# Tuning a nanobody against a bacterial phosphohistidine phosphatase

The starting design was a 113-residue nanobody (VHH), modelled with all three of its CDR loops and part of its framework against a bacterial phosphohistidine phosphatase.

Target sequence: MSSTTKTVLILRHAKSSWDTPSISDKDRPLNSRGQRDAPKVGQLLIEEQLVPDLILTSSAKRARQTANLVVGSSQYAHGITEVSQFYLAQPLAYMSYLSDLPDHYSRVMVIGHNPGLELLIDELTGCHETMPTAALAQVCLPIDNWPEILSLNNKNRGQLIRLWRPKETFIQ

Starting nanobody: QVQLQESGGGLVQPGGSLRLSCAASGTPFIGHSLGWYRQAPGKERELVASILGDSIITYAESVEGRFTISRDNVKNTLYLQMNSLKPEDTAMYYCRDWDDDSWGQGTQVTVSS

Here is the predicted structure of the unmutated complex.
Amino acid sequence: MSSTTKTVLILRHAKSSWDTPSISDKDRPLNSRGQRDAPKVGQLLIEEQLVPDLILTSSAKRARQTANLVVGSSQYAHGITEVSQFYLAQPLAYMSYLSDLPDHYSRVMVIGHNPGLELLIDELTGCHETMPTAALAQVCLPIDNWPEILSLNNKNRGQLIRLWRPKETFIQ
Amino acid sequence: QVQLQESGGGLVQPGGSLRLSCAASGTPFIGHSLGWYRQAPGKERELVASILGDSIITYAESVEGRFTISRDNVKNTLYLQMNSLKPEDTAMYYCRDWDDDSWGQGTQVTVSS
């Protein structure tokens, strides 16, 4: 029997708008493409049986809107948790927050920004992947308890199971 | 989609300096999250420096204190000032716009005596 594992779903916010130049970066909303793509991620979660038991989102408006649209199409039955530390964050911000989670959470989604999310995948798995907007990564961690995420090394690295990119996944 | 063109590479001696430029054409990149990557022969492409949300700047540990990223929003140009260059800095350098999901074609920097 292998040990219990944790899953981290890493989602880059959907495409944002540049229509209003005076808006601060943090308040920039999704554009129409982002509004179409984000629900498809929620549908993908159902199809793949990957609906998370916790969704953590950056406080940026584009990330919060992505989270809301994913929830609306995914049958996720809980509240969305907004994490201000995820705004334009480096990997440590994600890993530190995850390290403090109650251990009964086993499949957690983080919604954030590049390059931090690409660097997070590299930190957790050693994989060097690009993540366009609305890309979703499924990472399996060989840990029983969330604090162990801070002790991963070359001998017990996480594994990138799948990476869904919109242009490859959402052809329609 | 924005088109990105790097310039300013070349051959320089160790300890020398270069300034790379990345000019955007078509759509302005004001407000975009932008960065510089580099790729040495036989190595993975690595992030060197970034400007996120107009104000958050990060550097790879290997270049911190030697390289400075900046942008000129009037000229629609991203810069990388590279000082105290080392042979290890030899690579093709690429401009990245994460908000447009675009790459430049690259400019070669070679540091050798």

Residues are numbered sequentially along each chain, not by an antibody scheme. In CDR3, W98 and D99 made backbone hydrogen bonds to target R12 and K15, respectively. W98 also packed against target N114 and P115, while D99 lay against target W18 and formed a salt bridge with target R28. From CDR1, H32 also reached target W18. In CDR2, L52 touched target L88 and P115, I56 touched target L88, and T58 met target Q90. Framework residues L47 and E44 rested on target P115 and H128, respectively.

Every structure and outcome here came from computation, not from measurement. Each mutant carried one or two nanobody edits and was compared with the template, the best design up to that point.

## CDR1 and target W18

The first mutant, H32R, replaced the histidine that lay against target W18. The edit was predicted to be neutral and was not kept. Arginine packed on the same indole ring, and its flat guanidinium group may have been a fair substitute for the imidazole.

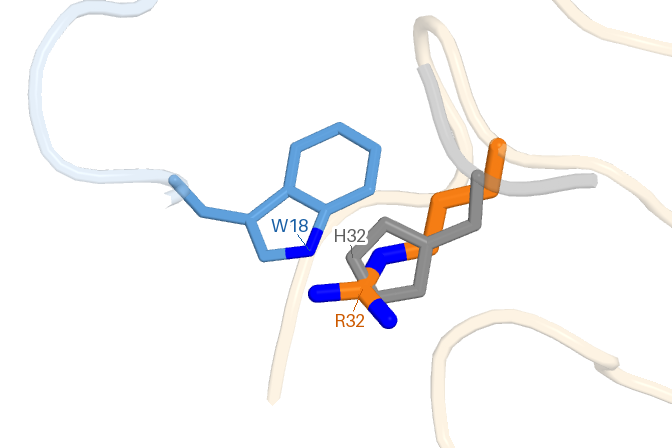
H32R beside target W18, with the old side chain in gray, the new one in orange and target residues in blue. Each close-up shows one of several predicted models, with close polar atoms joined by dashes; a bond that most other predictions lack is treated as absent in the text.

G31L and H32Y were made together, changing a glycine that grazed target W18 and D25 along with the same histidine. Predicted affinity was essentially unchanged, so the template stayed. Y32 made no stable contact, but L31 packed on target W18, and nanobody F29 reached target W18 and P21. This new packing may have offset both the lost contact and a close approach between two negative charges, nanobody D99 and target D25.

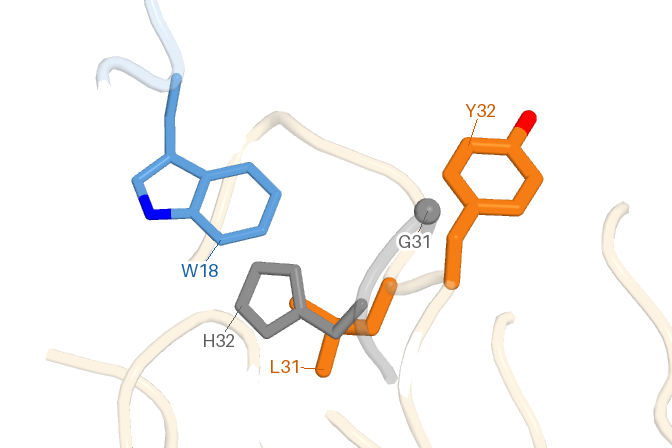
G31L and H32Y near target W18.

## Contacts from CDR3, CDR2 and CDR1

D99M removed the carboxylate from the residue that engaged target K15, W18 and R28. It was predicted to be strongly deleterious and was discarded. The mutant could not be placed on the target with confidence, so its contacts were unknown. Plausibly, an uncharged, greasy side chain was a poor match for a site lined by target R12, K15 and R28.

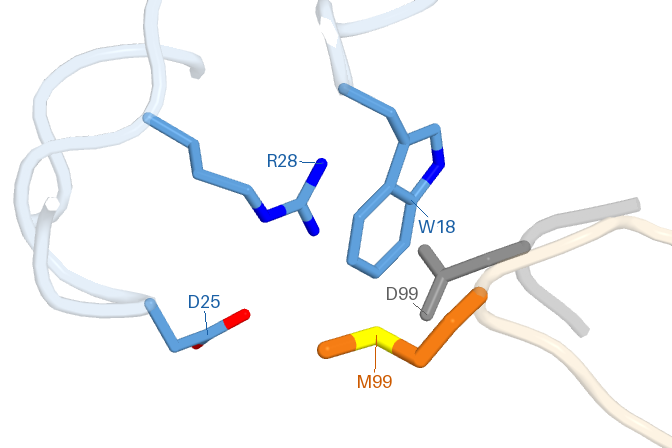
D99M with target W18, D25 and R28.

In CDR2, L52N altered the leucine that spanned target L88 and P115. Predicted affinity fell sharply, and the leucine was retained. Asparagine only brushed target L88 and no longer packed on target P115. Both target side chains are nonpolar, so a shorter, polar amide probably covered them poorly.

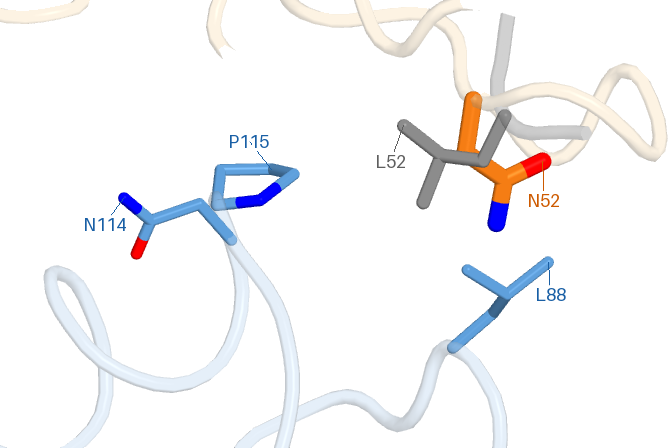
L52N among target L88, N114 and P115.

H32I put a branched aliphatic side chain in place of the histidine on target W18. This mutant had a much lower predicted affinity and was dropped. Isoleucine still packed on the tryptophan, so the contacts did not explain the loss. Branching close to the backbone might have disturbed the loop in a way that histidine, arginine and tyrosine did not.

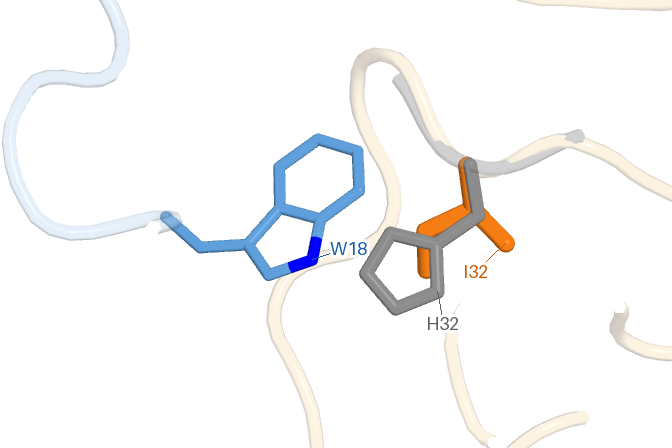
H32I next to target W18.

The pair D99E and D100E lengthened two CDR3 acids by one methylene each. D99 had contacted target K15, W18 and R28, whereas D100 had only skimmed target K15. Predicted affinity was higher, and this mutant became the template. E99 kept the backbone hydrogen bond and the packing on target W18 but lost the salt bridge, and E100 remained peripheral. Nanobody D101 now packed on target P132, suggesting a small adjustment of the loop. This comparison could not assign the gain to either edit.

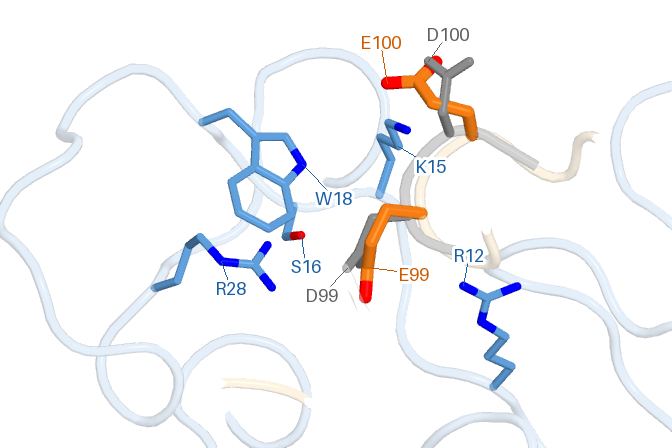
D99E and D100E with target R12, K15, S16, W18 and R28.

P28T changed a CDR1 proline that had no lasting contact with the target. The predicted effect was neutral, and the edit was not carried forward. Threonine also stayed clear of the interface, and the loop apparently did not depend on proline's rigidity.

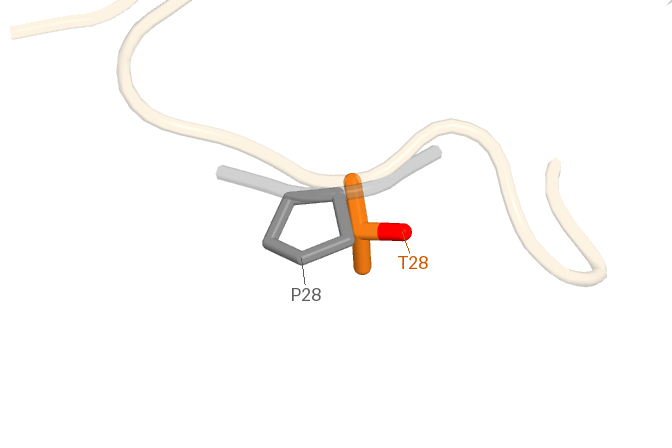
P28T, with no target residue close enough to be drawn.

E99F substituted an aromatic ring for the glutamate that hydrogen-bonded to target K15 and lay against target W18. Predicted affinity was far lower, so E99 remained. Phenylalanine preserved the backbone hydrogen bond and packed more widely, against target K15, S16, W18 and R28. As with methionine, the likely fault was a nonpolar group in basic surroundings, a mismatch for which extra packing did not compensate.

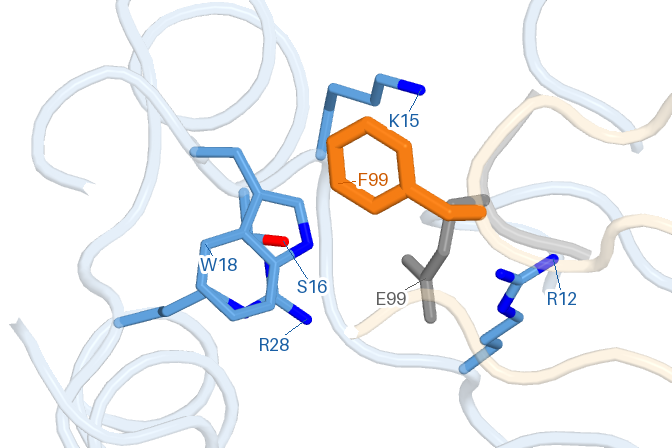
E99F with target R12, K15, S16, W18 and R28.

## Target L88 and Q90, and the basic patch

T58Y enlarged a CDR2 threonine that, in the current template, only just reached target Q90. The edit was predicted to be beneficial and joined the template. Tyrosine packed on target Q90 and hydrogen-bonded to the backbone of target L88. Its length probably let it cross a gap that threonine could not, offering a ring for packing and a hydroxyl for the main chain.

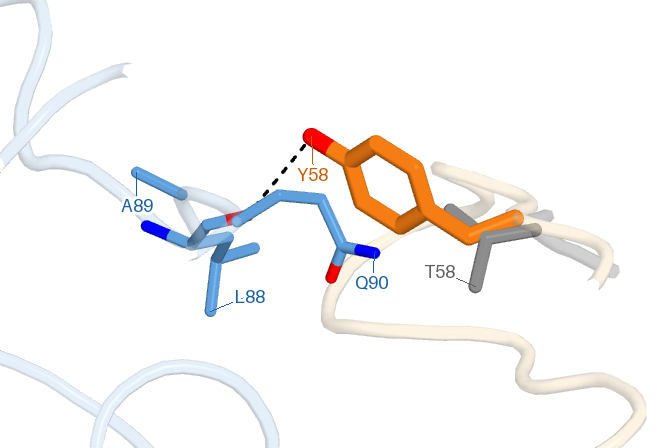
T58Y beside target L88, A89 and Q90.

E99D restored the original aspartate in place of the glutamate that contacted target K15 and W18. It made no appreciable difference to predicted affinity, and the template kept E99. Aspartate held both contacts and regained the salt bridge to target R28, while framework L47 lost its packing on target L119. Either acid thus seemed acceptable here, which suggested that the earlier gain had not come from D99E alone.

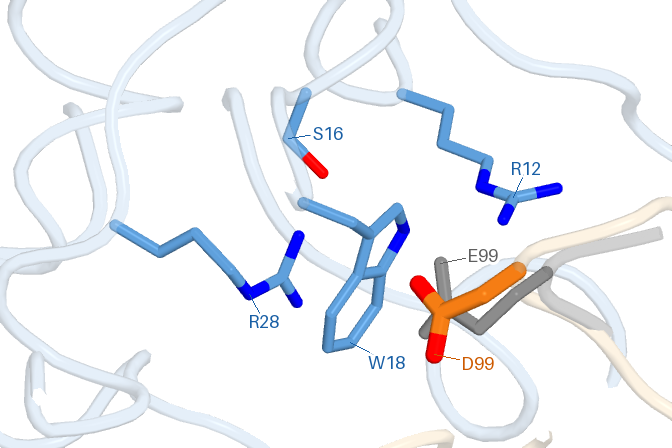
E99D with target R12, S16, W18 and R28.

## The edges and center of the interface

I30E and S55D added an acid each to CDR1 and CDR2. I30 had lightly touched target W18, and S55 had no consistent partner. Together they raised predicted affinity, and both entered the template. E30 still only grazed target W18 and D55 made no stable contact, so direct interactions did not account for the gain. Longer-range electrostatics or a change in loop shape may have contributed, but the two edits were not separated.

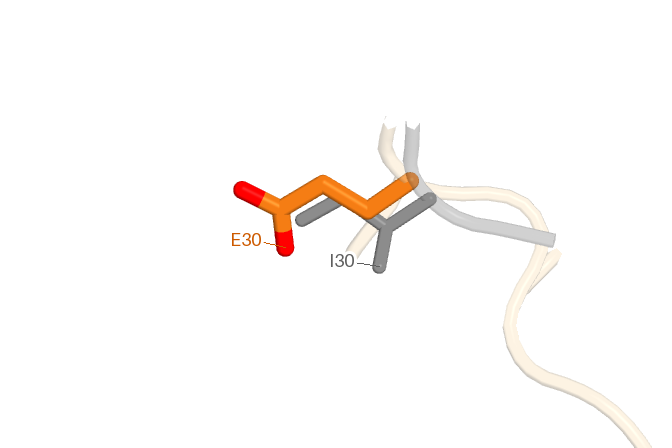
I30E, with no target residue near enough to be drawn.

S50T added a methyl group to a CDR2 serine at the fringe of target P115. It was predicted to be deleterious and was set aside. Threonine touched the proline just as lightly, leaving the loss unexplained, although the extra bulk may have crowded neighboring nanobody side chains.

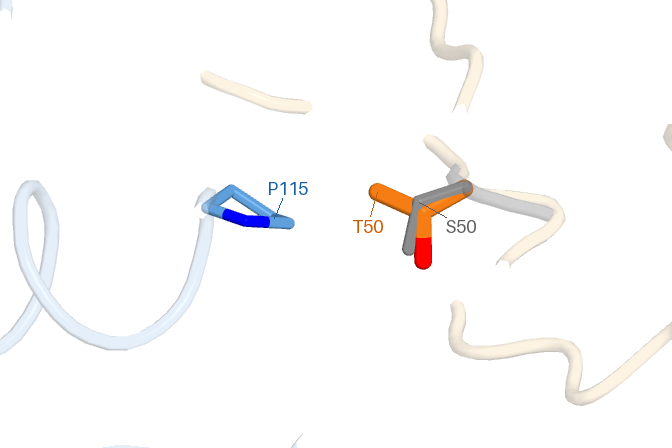
S50T near target P115.

L52H and Y58R changed both the leucine on target L88 and P115 and the tyrosine on target L88 and Q90. A large drop in predicted affinity followed, and neither edit was kept. R58 maintained the hydrogen bond to the target L88 backbone and both packed on and hydrogen-bonded to target Q90. H52, however, packed only on target P115, and a hydrogen bond that the template's D54 made to the backbone of target D25 disappeared. The result of L52N made position 52 a reasonable suspect, but arginine's share was unknown.

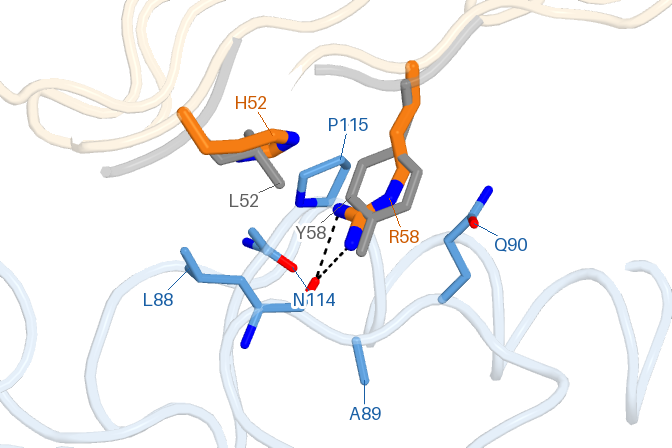
L52H and Y58R with target L88, A89, Q90, N114 and P115.

Y58T and E99D returned two positions to their starting residues, replacing the tyrosine on target L88 and Q90 and the glutamate on target K15 and W18. Predicted affinity was lower, and the template stood. D99 again paired with target R28, but T58 lost the backbone hydrogen bond and scarcely reached target Q90. Nanobody W98 also lost a hydrogen bond that it made to target E118 in the template. Because E99D alone had been neutral, removal of the tyrosine was the likelier cause.

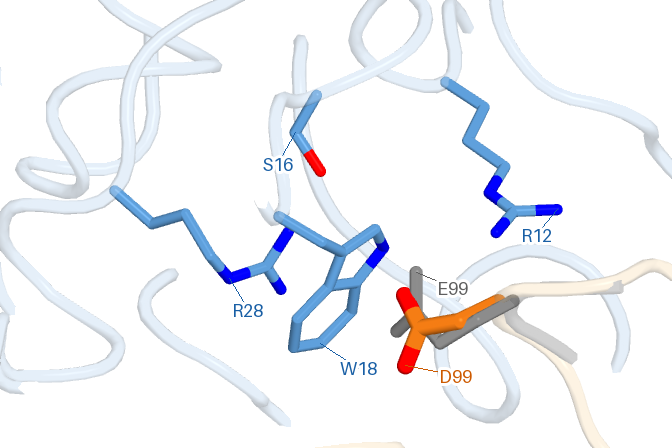
E99D with target R12, S16, W18 and R28.

## CDR3 and the arginine at target position 12

D54N and W98G were combined. D54 had packed on target D25 and bonded to its backbone, while W98 had engaged target R12, N114, P115 and E118. The pair was predicted to be highly deleterious and was rejected. N54 only brushed target Y87 and L88, and G98 made just a glancing contact with target R12. Elsewhere, nanobody Y37 hydrogen-bonded to target E118, Y58 packed on target L119, and R96 came close to the like-charged target R12. Removing the large indole probably left a cavity and let the nanobody shift, though D54N may also have mattered.

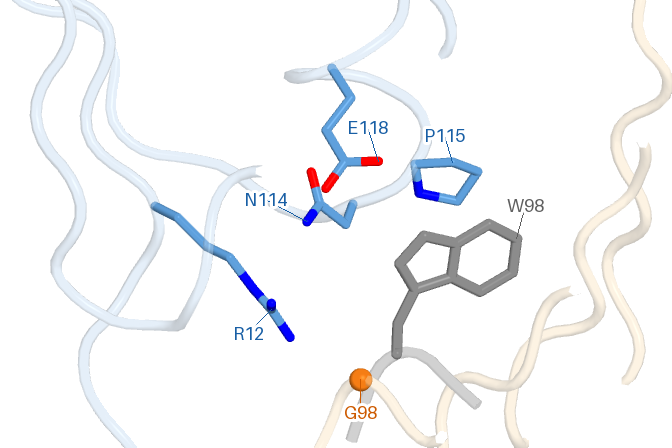
W98G with target R12, N114, P115 and E118.

E99W and D101Q removed two CDR3 acids. E99 had contacted target K15 and W18, and D101 had packed on target P132 and formed a salt bridge with target R12. Predicted affinity dropped steeply, and the template was unchanged. No reliable binding arrangement emerged for this mutant. The result matched those of other nonpolar residues at position 99, but losing the charge at position 101 could have added to it.

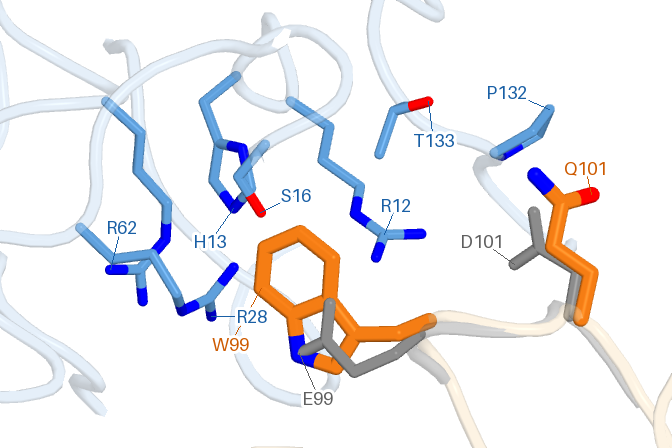
E99W and D101Q, overlaid on the template's pose, with target R12, H13, S16, R28, R62, P132 and T133.

## The resulting complex

The best design carried I30E, S55D, T58Y, D99E and D100E. Its predicted affinity was far higher than that of the starting nanobody, and its interface was modelled with confidence.

Final nanobody: QVQLQESGGGLVQPGGSLRLSCAASGTPFEGHSLGWYRQAPGKERELVASILGDDIIYYAESVEGRFTISRDNVKNTLYLQMNSLKPEDTAMYYCRDWEEDSWGQGTQVTVSS

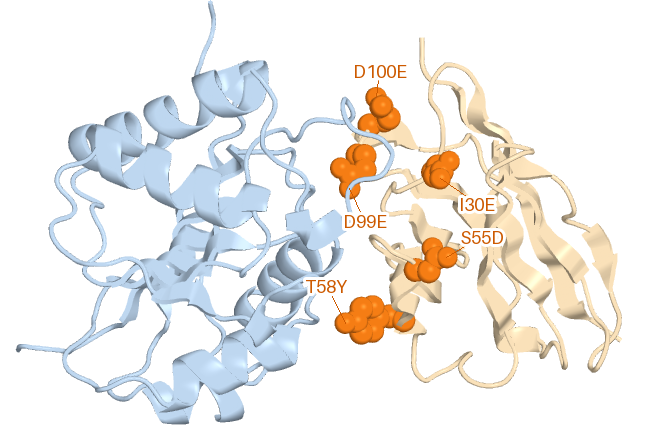
The whole final complex, with the target in pale blue, the nanobody in pale orange and side chains that differ from the start as orange spheres.

## What the target wants from a binder

The predictions favored an acidic CDR3 facing target R12, K15 and R28. Position 99 accepted aspartate or glutamate, whereas every mutant with a nonpolar residue there fared much worse. W98 against target N114, P115 and E118, D101 at target R12 and D54 at target D25 also appeared worth preserving, although each was changed only as part of a pair.

In CDR2, the predictions favored leucine over polar residues at position 52, covering target L88 and P115. They also favored tyrosine at position 58, reaching target Q90 and the L88 backbone, and serine over threonine at position 50. Beside target W18, position 32 tolerated histidine, arginine or, together with G31L, tyrosine, but isoleucine was one to avoid. The peripheral acids E30 and D55 were favored as a pair, as was E100 alongside E99, without a clear explanation from their own contacts.